Mutating an antibody Fv against a bacterial 4a-hydroxytetrahydrobiopterin dehydratase

The target dehydratase: MEVIPIEQLENYLADMKHWFIEGSSITKNYVFPNFKDAISFVNKIADLAEKENHHPDIKIFNYRNVTISLSTHSAGGVTEKDINFAKSVDSLY

The starting Fv: VH: QVQLKESGPGLVAPSQSLSITCTVSGFSRDFEEDHWVRQPPGKGLEWLGVILDDGETNYNSALMSRVSISKDNSKSQVFLKMKSLQTDDTAMYYCARYVITQEAGVLIIEYWGQGTSVTVSS VL: QAVVTQESALTTSPGETVTLTCRSSTGAVSIEHFPNWVQEKPDHLFTGLIGGISSRVPGVPARFSGSLIGDKAALTITGAQTEDEAIYFCALEDNIQWVFGGGTKLTVL

The two are predicted to dock like this:
């Protein structure tokens, strides 16, 4: 899997609402009305991660916010695997 | 379309308490939380606190001993109470509604009331 | 407590592009701060413009856009108009505390 060059990555993100480049990752933050909804979303992502054998960084903070960060560690950056996973995460929301 | 309108006492004596009501009209399918913000004369905005959709509250840590926010969903009203007012509590007071969009989970300061003026003077 | 810093004043001309910035004393502004932009016009007329870095409030003209530039949140007005003369506030959330910047007075001459 090859790292997507920054120019191409920006083109991918043009169609992916609210995903932003942060360092060598792509990141999105989701706000929920309460803690249980945030946890429920995290559990759906966990199921997806096990199924795809691809695991994002997941942070719950301020009890109702979820940040999802994706990169392909073995490649040292964002690959098409990360892009496809990000689209699947958006579908779970 | 959501609209917010504040109603308050106008003039309050020092050391007394302030009560302001925000009346909310209209409907949105997004989740919402209600905030209070004030603007002292010639100064910027100061956040006072929030009441979340589930009734939980969080306050400006510098003011939390004096501020209380509550709501009555049956009347579509949100209440700000402040105690022990002093002259530097003179300000325009606003309710603002923050929206959590269902499509993207983005937090947006979308709706503002017209504000109500409160003067603290003897 | 975080301090949110904005330019105190900027001047532009109709048709020009101008960018306002928003920085935090606690570090780089990120998506976790939920950068929001709010416009104030006379008399104390506040309207939301942008939230979550780049999401426009419904009805806000497309000339308003939001982004992160380096360590700062940014509001860009592409093709400024005379009606854009106003005070612009940035708001950030950090540790369940909302902090507004001091506001930028934009003059359009």

The site is a set of beta strands, carrying Phe20, Asn29, Val31, Lys59 and Arg64, plus loop residues such as His18, Pro33, Asn62 and Tyr63. Antibody residues are labeled VH or VL and numbered sequentially along each chain; unlabeled residues are the target's. All structures and binding effects here are computed estimates, untested by experiment.

The first variant combines VH Gly105 to Glu with VL Ser55 to Leu. The glycine's backbone hydrogen-bonds to Tyr93 and the backbone of Val31, while the serine bonds to His18. The pair is predicted to be detrimental to binding, so the starting Fv remains the parent, meaning the best design so far. The variant cannot be placed reliably on the target. Glutamate may crowd the backbone pairing, but leucine also removes a hydrogen-bonding group.

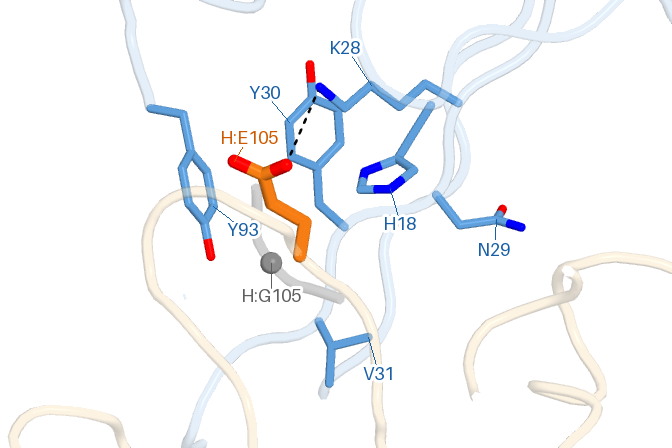
VH Gly105 to Glu, old residue in gray and new in orange, with target residues including Val31 and Tyr93 in blue. Throughout, dashed lines are the polar contacts of just the one model drawn; only those that persist from model to model count as bonds in the text.

Next is VL Ile53 to Leu, at a residue resting against Phe20. The bottom line from the model is unaffected binding, and the parent stays. Leucine also meets Phe20, so an aliphatic group of this size seems to serve with either branching pattern.

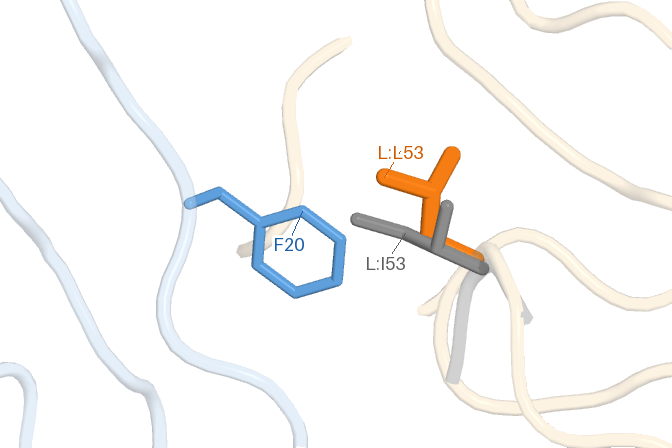
VL Ile53 to Leu beside Phe20.

VH Asp54 to Glu comes with VL Ser55 to Gln. The aspartate only grazes Asn34, and the serine hydrogen-bonds to His18. Against the parent, predicted binding is about equivalent, and neither mutation is kept. Glutamate now bonds to Asn34, while glutamine both bonds to and lies against His18. The cost of ordering longer polar side chains may cancel these gains.

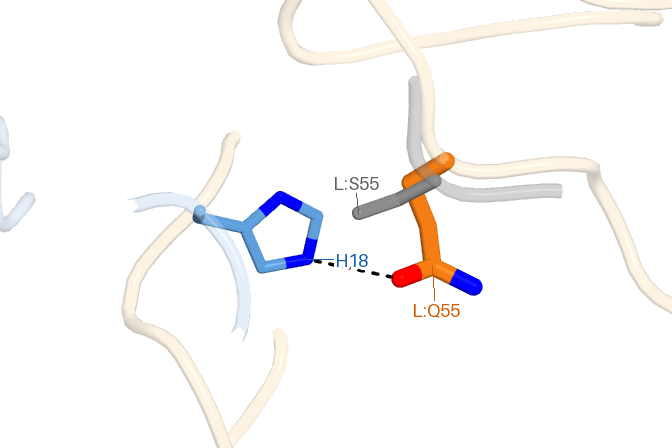
VL Ser55 to Gln beside His18.

VL Gly52 to Thr adds a side chain where glycine just brushes Phe20. In this model the Fv appears to bind better, and the variant becomes the parent. Threonine has no stable target contact itself. Elsewhere, VL Glu32 gains packing with Lys59 and VL Phe34 with Phe61, while VH Ala104 eases off His18 and VL Ile96 off Tyr63. The benefit is probably indirect, perhaps through a stiffer loop.

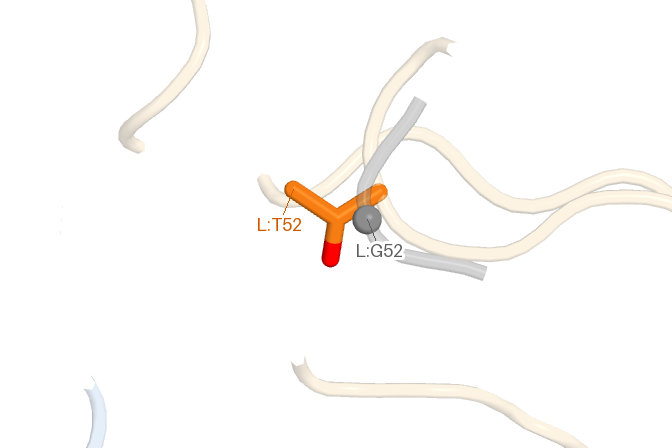
VL Gly52 to Thr, with no target residue near enough to draw.

VL Ile96 to Ser changes the CDR-L3 residue lying against Asn62. The model says this greatly weakens the interface, and isoleucine stays. No dependable bound structure emerges, though a small polar serine plausibly cannot replace the surface that isoleucine buries.

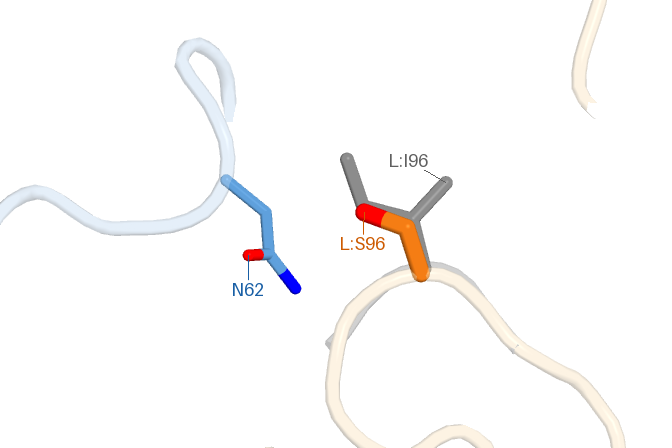
VL Ile96 to Ser near Asn62, with the variant overlaid on the parent's pose.

Another variant pairs VH Gly105 to Phe with VL Ser30 to His. The glycine makes its backbone bonds to Val31 and Tyr93, and the serine skims Glu22. Applied to this parent, the mutations are predicted to be highly detrimental and are dropped. The pose is again uncertain. Neither replacement of the glycine is tested alone, but both results suggest little room for a side chain there.

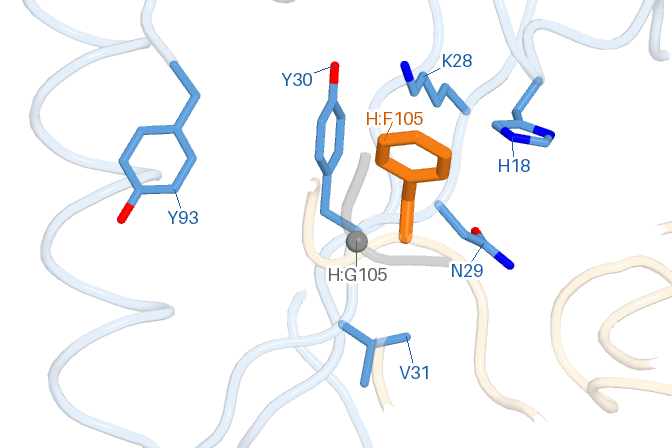
VH Gly105 to Phe among His18, Lys28, Asn29, Tyr30, Val31 and Tyr93.

VH Phe31 to Tyr and VH Glu33 to Gln alter a ring lying on Pro33 and a salt bridge to Arg64. The net prediction is poorer binding, so the parent stands. Tyrosine keeps the Pro33 contact, but glutamine hardly reaches Arg64. Losing that charge pair is the likelier cause, even though VL Glu93 now bridges to Arg64, VH Glu103 bridges to Lys17, and VL Ile31 gains a backbone hydrogen bond with Asn29.

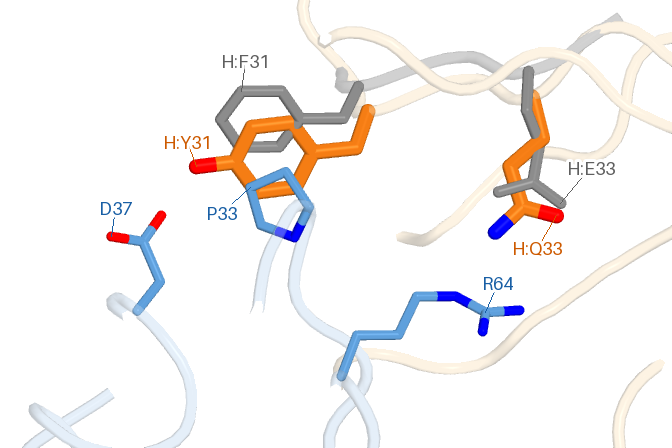
VH Phe31 to Tyr and VH Glu33 to Gln with Pro33, Asp37 and Arg64.

VH Leu52 to Val shortens a side chain that leans on Tyr63. Compared with the parent, modeled binding is weaker, and leucine is retained. Valine makes no consistent target contact, probably because it cannot reach the ring. VH Ala104 regains His18, but the hydrogen bonds from VH Gly105 to Tyr93 and VL Glu32 to Thr67 disappear.

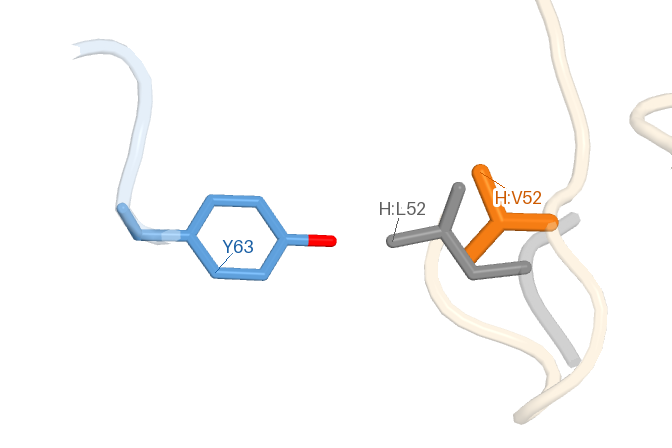
VH Leu52 to Val with Tyr63.

In CDR-L1, VL Ile31 to Val accompanies VL Phe34 to Ile. The old isoleucine touches Phe20, Lys28 and Asn29, and the ring covers Asn29, Val31, Phe61 and Asn65. As modeled, this leaves the Fv better at binding, and both mutations carry forward. VL Val31 keeps Phe20 and Asn29 and adds a backbone hydrogen bond with Glu22. VL Ile34 makes only glancing contacts, while VH Leu107 settles onto the target's Val31. Less bulk may let the loops seat better, though the credit cannot be divided.

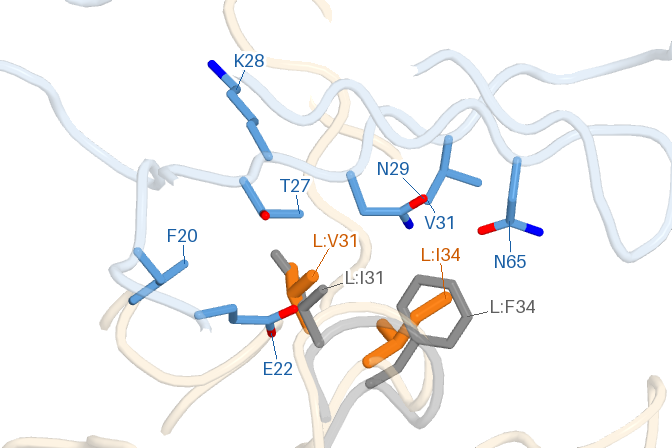
VL Ile31 to Val and VL Phe34 to Ile, with target residues including Phe20, Glu22, Asn29 and Val31.

VH Phe31 to Leu and VL Ile53 to Thr change the partners of Pro33 and Phe20, respectively. The model says they weaken the interface, and neither is kept. Both contacts survive, and VH Ile100 and VL Ile34 gain packing with Pro33 and Val31, but VL Val31 loses its Glu22 bond. Either smaller side chain may bury too little nonpolar surface.

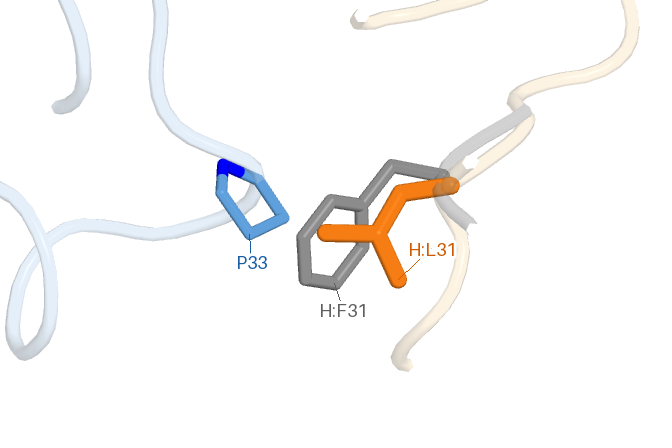
VH Phe31 to Leu beside Pro33.

VL Ile53 to Phe with VL Ser54 to Trp puts rings at neighboring positions that both contact Phe20. This is predicted to be very detrimental to binding, and the parent holds. Phenylalanine shifts to Asn29 and Val31, and tryptophan finds no lasting partner. VL Val31 comes off Phe20, VH Leu107 leaves the target's Val31, and VH Gly105 loses Tyr93, suggesting that the bulk displaces other loops.

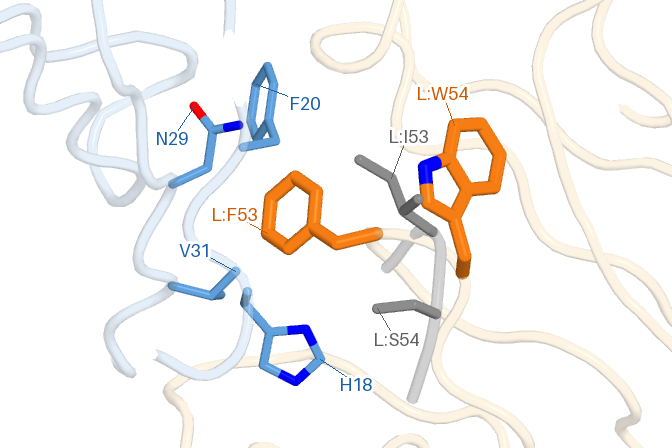
VL Ile53 to Phe and VL Ser54 to Trp with His18, Phe20, Asn29 and Val31.

VL Ile53 to Phe then appears alone, again replacing the isoleucine on Phe20. The computed verdict is much poorer binding, so it is discarded. The new ring still touches Phe20, but VL Val31 loses its bond with Glu22. Phenylalanine is enough for a large penalty, perhaps because it nudges CDR-L1 out of place.

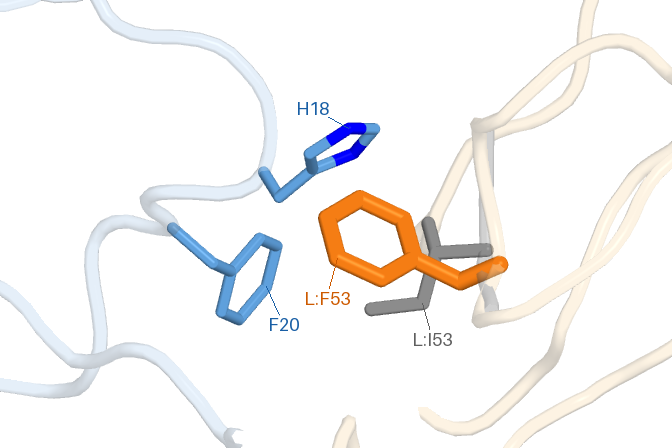
VL Ile53 to Phe with His18 and Phe20.

VL Val31 to Tyr joins VL Ile53 to Tyr. Both old residues contact Phe20, and the valine also meets Asn29 and bonds with Glu22. Relative to the parent, predicted binding is far weaker, and neither tyrosine stays. VL Tyr31 touches Phe20, Asn29 and Thr67 without the Glu22 bond, and VL Tyr53 merely grazes His18 and Phe20. The rings seem too large for this patch, despite a new salt bridge from VL Glu93 to Arg64.

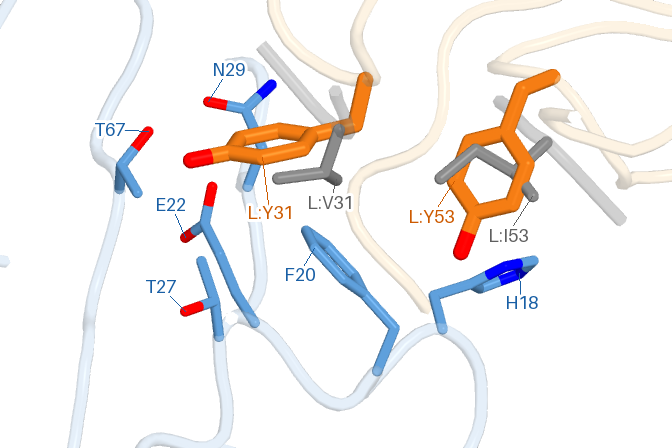
VL Val31 to Tyr and VL Ile53 to Tyr, with target residues including Phe20, Glu22, Asn29 and Thr67.

VH Ala104 to Lys changes a residue in light contact with His18, Lys28, Tyr30 and Tyr93. In the model the Fv appears to bind worse, so alanine remains. Lysine only brushes Lys17, Lys28, Tyr30 and Tyr93, and VH Gly105 loses its Tyr93 bond. Repulsion from the target's lysines is a plausible cause.

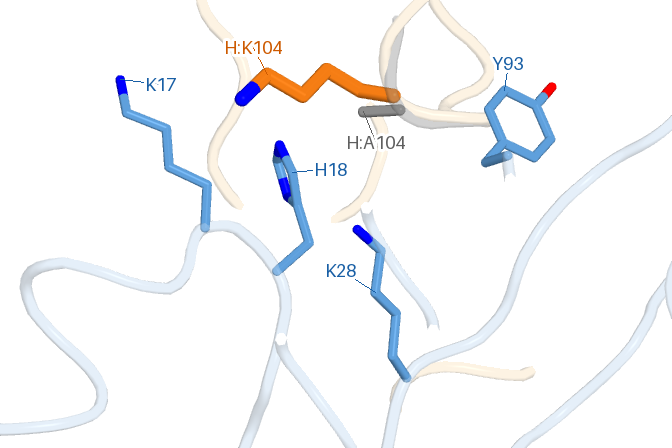
VH Ala104 to Lys with Lys17, His18, Lys28 and Tyr93.

VH Phe31 to Tyr returns alongside VL Glu93 to Gln. The ring sits on Pro33, and the glutamate scarcely reaches Asn62 and Asn65. The model says the pair strengthens the interface, and both are kept. Tyrosine stays on Pro33, while glutamine hydrogen-bonds to Asn65. VH Leu52 adds packing with Arg64 and VL Val31 with Glu22, and VH Ala104 gains a backbone bond with Lys28, although VH Gly105 loses Tyr93. An amide, able to donate and accept hydrogen bonds, may suit Asn65 better than a carboxylate, but neither mutation is tested alone.

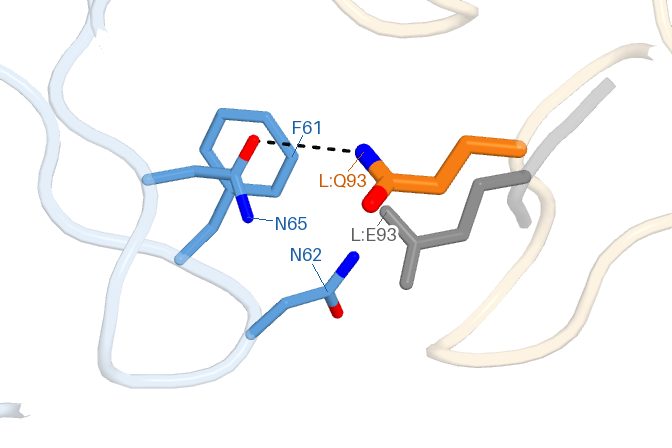
VL Glu93 to Gln with Phe61, Asn62 and Asn65.

That variant is the best overall, with a confidently modeled interface and far better predicted binding than the start. It carries VH Phe31 to Tyr, VL Ile31 to Val, VL Phe34 to Ile, VL Gly52 to Thr and VL Glu93 to Gln.

Its sequence: VH: QVQLKESGPGLVAPSQSLSITCTVSGFSRDYEEDHWVRQPPGKGLEWLGVILDDGETNYNSALMSRVSISKDNSKSQVFLKMKSLQTDDTAMYYCARYVITQEAGVLIIEYWGQGTSVTVSS VL: QAVVTQESALTTSPGETVTLTCRSSTGAVSVEHIPNWVQEKPDHLFTGLIGTISSRVPGVPARFSGSLIGDKAALTITGAQTEDEAIYFCALQDNIQWVFGGGTKLTVL

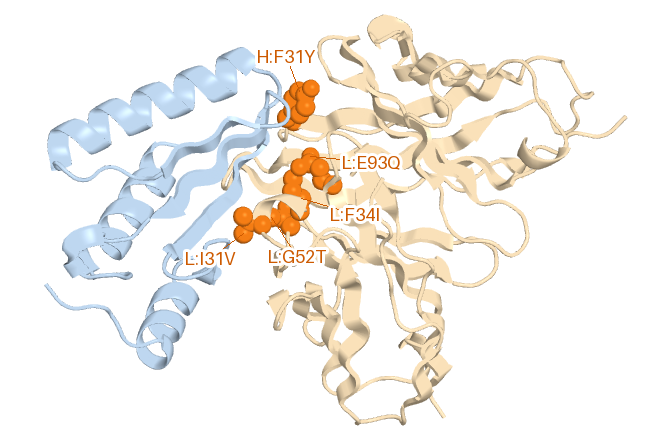
The final complex, target in pale blue and Fv in pale orange, with side chains that differ from the start as orange spheres.

For this target, the predictions favor moderately sized aliphatic side chains around Phe20 and Asn29: Ile or Leu at VL 53, and Val at VL 31 together with Ile at VL 34, supported by Thr at VL 52. They favor keeping VH Gly105 for backbone pairing with the target's Val31, whose side chain is covered by VH Ile100 and VH Leu107. The glycine's bond to Tyr93 appears dispensable.

Elsewhere, the preferred design has an aromatic ring at VH 31 on Pro33, VH Leu52 reaching Tyr63, VL Ile96 against Asn62 and an amide at VL 93 for Asn65, while the acidic VH Glu33 and VL Glu32 pair with Arg64 and Lys59. The predictions argue against aromatics at VL 53, lysine at VH 104, and shortening VH Leu52 or VL Ile96. On the weaker evidence of paired mutations, they also discourage replacing VH Gly105 or neutralizing VH Glu33.